# Reading a nanobody interface with a DUF2493 protein

How does a nanobody hold a surface where aromatic and aliphatic side chains lie among charged ones, beside backbone groups that need hydrogen-bond partners? It has to cover the greasy parts without stranding the polar ones. That is the problem posed by this site on a DUF2493 domain-containing protein from Pseudomonocardiaceae's helix, strand and loops.

Target sequence: MTRSRILVTGSRDWMDQPFIEYILATWRRHYPDAVLVHGDCRGADRMAGEIWSHWGLPVEAHPADWGTHGHAAGPRRNQRMVTLGADICLAFLTPSSRGTRHCAQLAEAAGIPVYRYVPEESP

Starting nanobody: QWQLVESGGGLVQAGGSLRLSCTASGFISSVNGVGWYRQTAGNEREWVAFITSDGRTSYADSVKGRFTISRDNAKNTVYLQMNSLKPEDTAVYYCAALLMFSKFSNYYYYYWGQGTPVTVSS

A model of the two together, with the target as the first chain:
């Protein structure tokens, strides 16, 4: 199995679907057959998965096991995804994005290139 | 300062058509994309349609098949053709331009227009 892997992590309160689609389409030109890997949260994760799947490309979802691990479920899932490896990580951040920052930090520590996208007010 | 001006809104009966225009003060080809959004009182803005600088288009499920976004770089204008209008399409329509320095940038911006109201009567 030699497919490239794009790890997506993003805020559960992300609402800007066309921006995610724009970014994914841009990176698809670099990784045309990649599997999209995400944590299956509402918001950015599911938006990204739905877009990639709509394009007919493979998606690998990693939901957290909140029933077994409680508050530790998200962090454990993030570490699992990073340990499996990725060619790049795309992080979609809002001010409240603690889990997304954690996943991005783990990916960065593992040597995965991380691209962070942060909405700003107009200049 | 970069500015967007919407026009073409108004009152129309259900089943009718309108074409909205969004004209930019800067070069429309210099932004990463332009979208149309709409808002009713008391609700958050809802994405409607988006067109990228290289011509890719996307639409919200609620408008697919009825609305068409297009761009005319020579006129520095993005259009939203709205057909088969329904009362549920009643809203203030905003255009917004996406600006990023590169795909490697940490930050991105939307420049918003002032809005153009659309009312669809039953």
């Amino acid at each position: 199995m030699t497919r490239s892997r794009i790890l997506v992590t993003g805020s559960r309160d992300w609402m800007d679907q066309p921006f995610i689609e724009y970014i994914l389409a841009t990176w698809r030109r670099h990784y045309p057959d990649a599997v999209l890997v995400h944590g299956d949260c509402r918001g950015a994760d599911r938006m990204a998965g739905e877009i990639w799947s709509h394009w007919g490309l493979p998606v690998e979802a990693h939901p957290a096991d909140w029933g077994t691990h409680g508050h530790a479920a998200g962090p454990r899932r993030n570490q699992r995804m990073v340990t499996l490896g990725a060619d790049i990580c795309l992080a979609f951040l809002t001010p409240s994005s603690r889990g997304t920052r954690h996943c991005a930090q783990l990916a960065e520590a593992a040597g995965i290139p991380v691209y962070r996208y942060v909405p700003e007010e107009s200049p | 300062q970069w500015q967007l001006v919407e026009s073409g809104g108004g009152l129309v009966q259900a089943g009718g058509s309108l074409r909205l225009s969004c004209t930019a003060s800067g070069f429309i080809s210099s932004v990463n994309g332009v979208g149309w959004y709409r808002q009713t009182a008391g609700n958050e803005r809802e994405w409607v349609a988006f067109i990228t600088s290289d011509g890719r288009t996307s639409y919200a499920d609620s408008v697919k098949g009825r609305f068409t976004i297009s761009r005319d770089n020579a006129k520095n204008t993005v259009y939203l053709q709205m057909n088969s209008l329904k009362p549920e399409d009643t809203a203030v329509y905003y255009c917004a331009a996406l600006l990023m320095f590169s795909k490697f940038s940490n930050y991105y911006y939307y420049y918003w227009g002032q809005g153009t109201p659309v009312t669809v009567s039953s």

All structures and outcomes here are computed, and no experiment supports them. Residues are numbered sequentially along each chain, without an antibody numbering scheme. Each mutant is compared with the parent sequence, meaning the best design up to that point.

## The CDR3 tyrosines

The binder's Y108 lies against target W14, F19, V118 and P119, while its backbone hydrogen-bonds to the backbone of V118 and E120. What does Y108→N do?

It is predicted to be strongly deleterious, and the mutant cannot be reliably placed on the target. A small, polar amide probably cannot cover the nonpolar patch that the ring occupies.

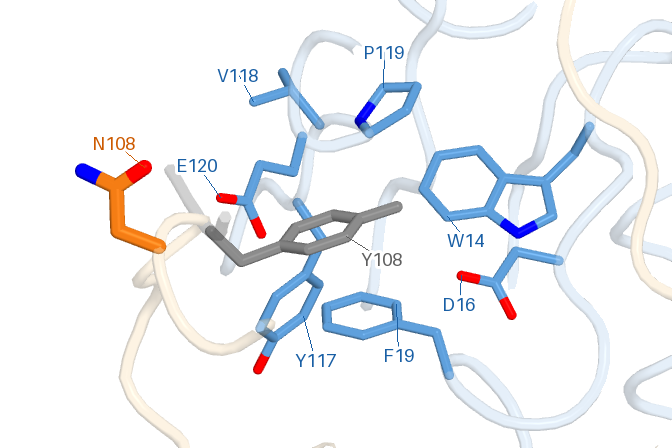
Y108→N, with the old side chain in gray, the new one in orange, and target W14, D16, F19, Y117, V118, P119 and E120 in blue. Dashes in these pictures mark polar contacts in a single prediction; the description keeps to bonds found in a majority of the models.

Next door, the binder's Y107 rests on target V118 and E120. What follows when Y107→F removes its hydroxyl?

The change is predicted to be neutral, and the parent sequence stays. Phenylalanine touches the same residues, suggesting that the hydroxyl adds little. Elsewhere, binder R56 no longer sits near the like charge of target R29, with no evident net gain.

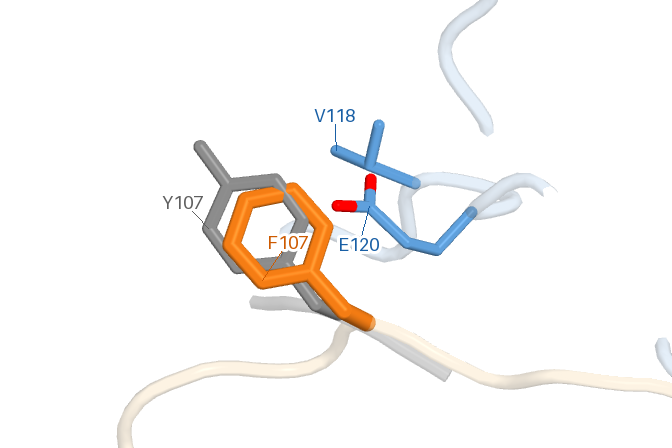
Y107→F beside target V118 and E120.

The binder's Y110 touches and hydrogen-bonds to target D16, and also makes a backbone hydrogen bond with target S122. How does Y110→V fare?

It comes out far behind in the prediction, with no trustworthy bound arrangement. Valine is short and has no side-chain donor, so losing the interaction with D16 is a plausible cause.

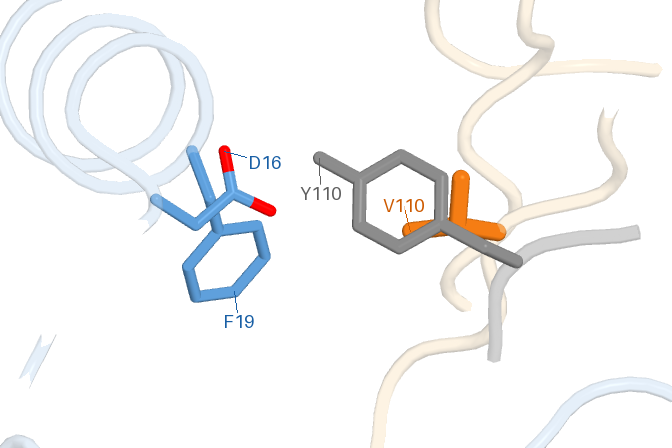
Y110→V with target D16 and F19.

Y108→L puts an aliphatic side chain where the binder's ring meets target W14, F19, V118 and P119. How does this mutant compare?

It is expected to be a much weaker binder, and its position on the target is uncertain. Hydrophobic character alone seems insufficient, since leucine lacks tyrosine's reach, flat face and polar tip.

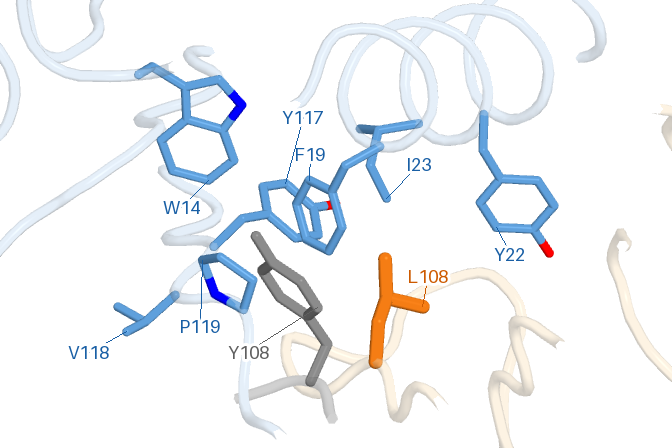
Y108→L among target W14, F19, Y22, I23, Y117, V118 and P119.

## The helix face and the neighboring loops

In CDR1, the binder's N32 touches and hydrogen-bonds to Y22 on the target helix. What is the effect of N32→P?

This change is predicted to be beneficial, and P32 enters the parent sequence. Proline keeps the contact with Y22 without the hydrogen bond. Elsewhere, binder Y108 gains a hydrogen bond to target D16, while binder Y111 loses contact with target S122 and P123. Proline may steady CDR1 and offer Y22 a compact nonpolar surface, though the shifts in CDR3 could also contribute.

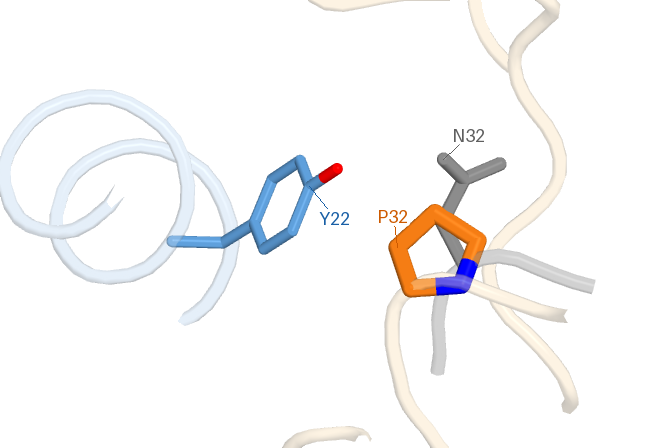
N32→P next to target Y22.

Y107→R replaces the binder's ring on target V118 and E120 with a positively charged side chain. Where does the mutant land?

It finishes about level with the parent sequence in the prediction and is not kept. Arginine touches E120 and forms a salt bridge with it, but gives up V118. The gain and loss may cancel, or this position may simply be tolerant, as the phenylalanine mutant also suggests.

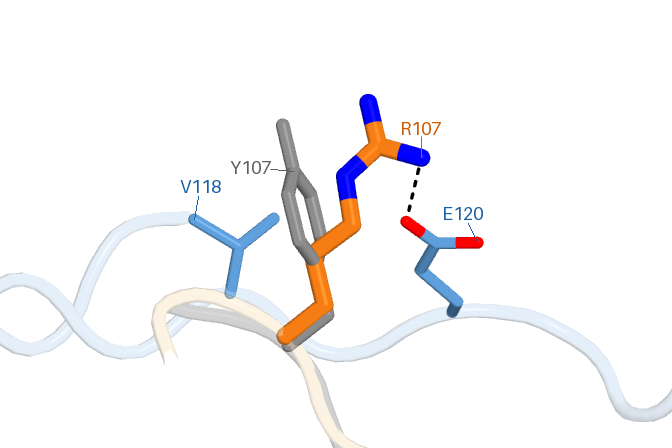
Y107→R with target V118 and E120.

The binder's L98, in CDR3, sits against F19 and Y22 of the target helix. What happens with its isomer, in L98→I?

The predicted effect is strongly deleterious, and no dependable complex emerges. Isoleucine branches closer to the backbone, which may spoil the fit against these rings or disturb the base of CDR3.

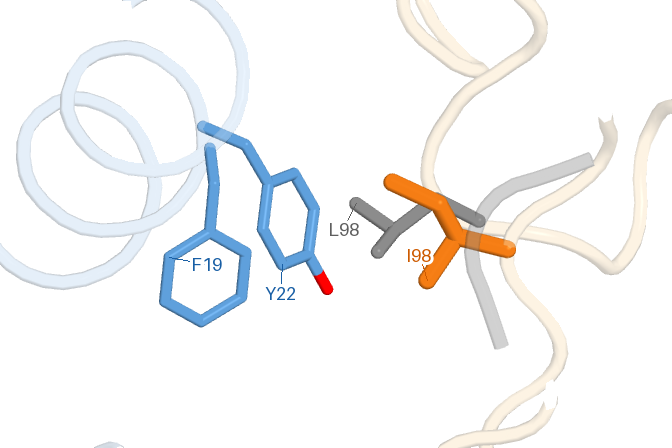
L98→I near target F19 and Y22, with the mutant laid onto the parent's pose.

With P32 now present, the binder's Y110 still engages target D16 and S122. How does Y110→V behave in this background?

Again a much weaker binder is expected, with no convincing placement on the target. The same result in both backgrounds supports the inference that valine cannot replace what tyrosine offers D16.

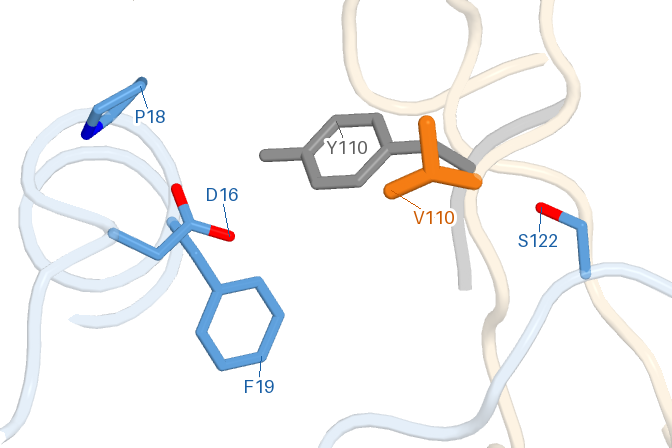
Y110→V superimposed on the parent's pose, with target D16, P18, F19 and S122.

## The target's strand and tail

The binder's Y108 now hydrogen-bonds to target D16, besides contacting W14, F19, V118 and P119 and pairing with the target backbone. What comes of Y108→M?

The mutant falls far behind in the prediction, and its binding mode is unresolved. Methionine is long and adaptable, but it supplies neither a rigid ring nor a hydroxyl, which probably leaves this patch poorly matched.

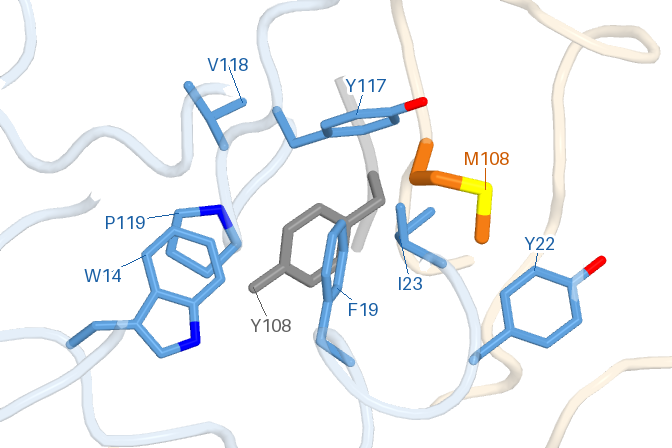
Y108→M amid target W14, F19, Y22, I23, Y117, V118 and P119.

The binder's N106 meets the target through a hydrogen bond between its backbone and that of V118. What does the extra methylene of N106→Q do?

The mutant comes out ahead in the prediction, and Q106 is carried forward with P32. The backbone bond remains, and glutamine now also lies against target R116 and V118. Its longer reach appears to add contact along the strand without upsetting the pairing.

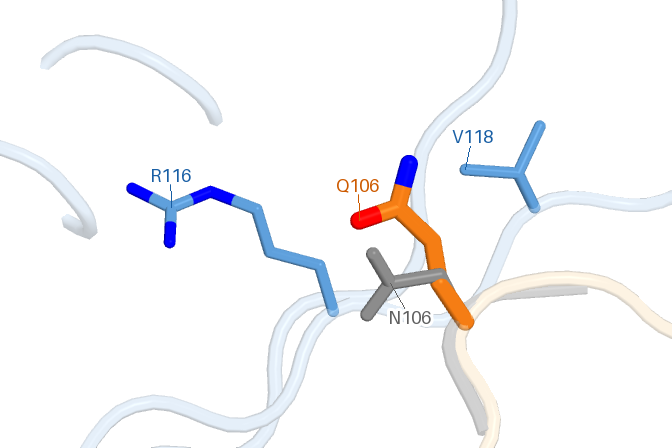
N106→Q alongside target R116 and V118.

In this parent sequence, the binder's Y109 leans on E120 of the target's tail. How does Y109→L turn out?

It is predicted to be highly deleterious. Leucine only grazes E120, so the broader tyrosine side chain may be needed to support the tail.

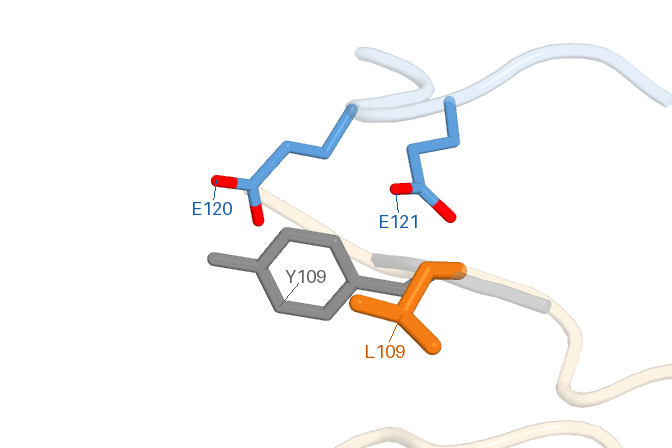
Y109→L near target E120 and E121.

Y108→W enlarges the binder's ring that contacts target W14, F19, V118 and P119 and hydrogen-bonds to D16. What is the result?

A far weaker binder is expected, and the modelled complex is too uncertain to show new contacts. The indole may be too bulky, and it lacks the hydroxyl. Taken with asparagine, leucine and methionine, it points to a need for tyrosine's particular size, shape and polar tip.

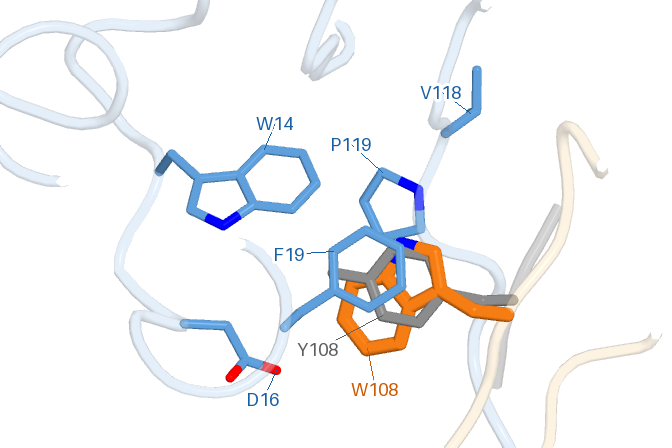
Y108→W with target W14, D16, F19, V118 and P119.

## Around the helix and the edge of the interface

The binder's P32 rests against target Y22. How does P32→M compare?

This mutant comes out behind in the prediction, so proline stays. Methionine still touches Y22, and the contacts alone do not explain the difference. Proline's advantage over both asparagine and methionine may come from its restraint of the backbone.

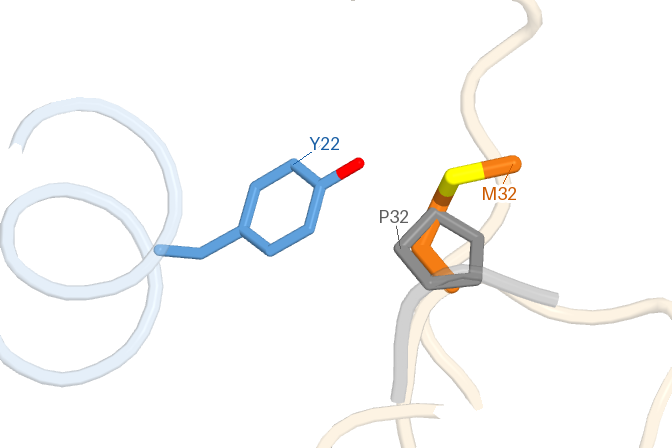
P32→M beside target Y22.

The binder's F101, in CDR3, makes no consistent contact with the target. What does F101→R do?

The mutant is expected to be a stronger binder, and R101 joins the parent sequence. Arginine has no lasting target contact either, although binder Y109 gains contact with target S122. The cause is unclear: the loop may settle differently, or the positive charge may suit the target's acidic tail at a distance.

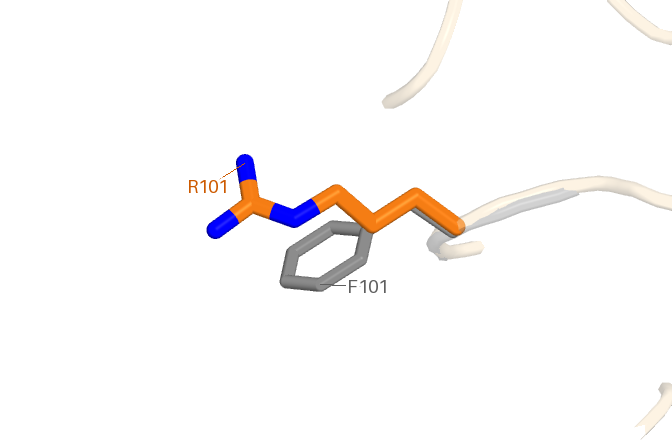
F101→R, with no target residue close enough to be drawn.

In CDR2, the binder's F50 lies against P18 of the target helix. What happens when F50→Y adds a hydroxyl?

The change is predicted to be strongly deleterious. Tyrosine still touches P18, so the contacts give no explanation. The hydroxyl might crowd its neighbors or be buried without a partner.

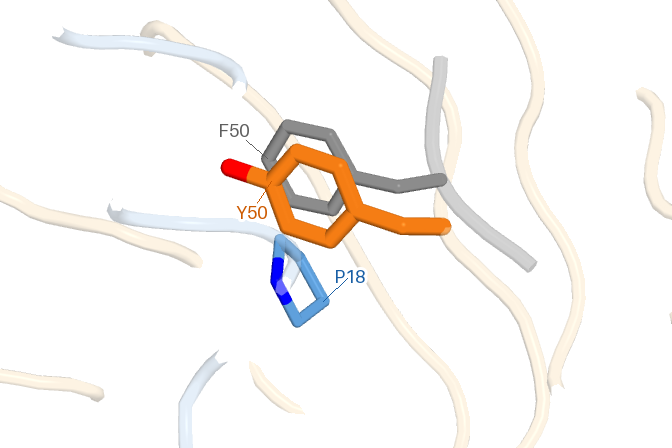
F50→Y next to target P18.

## The whole interface

The best design overall carries N32→P/F101→R/N106→Q. It comes out far ahead of the start in the prediction, and its interface is modelled with confidence.

Final nanobody: QWQLVESGGGLVQAGGSLRLSCTASGFISSVPGVGWYRQTAGNEREWVAFITSDGRTSYADSVKGRFTISRDNAKNTVYLQMNSLKPEDTAVYYCAALLMRSKFSQYYYYYWGQGTPVTVSS

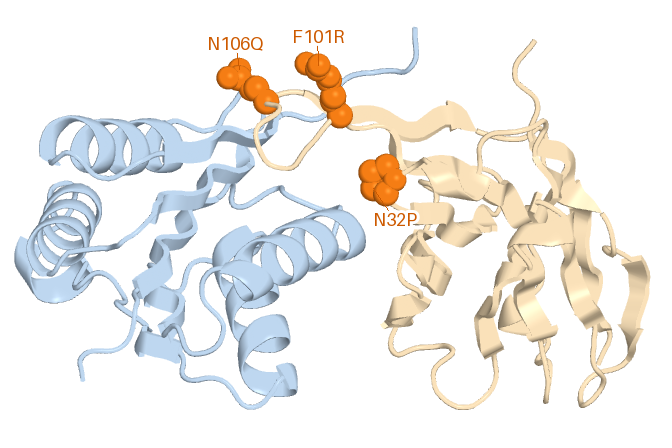
The final complex, with the target in pale blue, the binder in pale orange and the side chains that differ from the start as orange spheres.

The predictions favor a CDR3 that pairs its backbone with the target's strand and tail through binder positions 106 and 108. They favor tyrosine at 108 for the patch around target W14 and F19, at 109 for the tail, and at 110 for target D16. Glutamine at 106 adds contact along the strand, while 107 accepts tyrosine, phenylalanine or arginine.

Against the helix, the preferred binder side chains are nonpolar and closely fitted: proline at 32, phenylalanine at 50 and leucine at 98. Away from direct contact, arginine is favored over phenylalanine at 101. Binder W47, M100, K103 and F104 also meet the target, and binder D54 forms a salt bridge with target R29, but no mutant tests these positions.

The predictions argue against replacing the tyrosines at 108 to 110 with smaller or aliphatic residues, enlarging 108 to tryptophan, or trading P32 for a flexible side chain. They also warn against assuming that a similar residue is a safe substitute, since a shifted branch at 98 or an added hydroxyl at 50 is enough to give a much weaker predicted binder.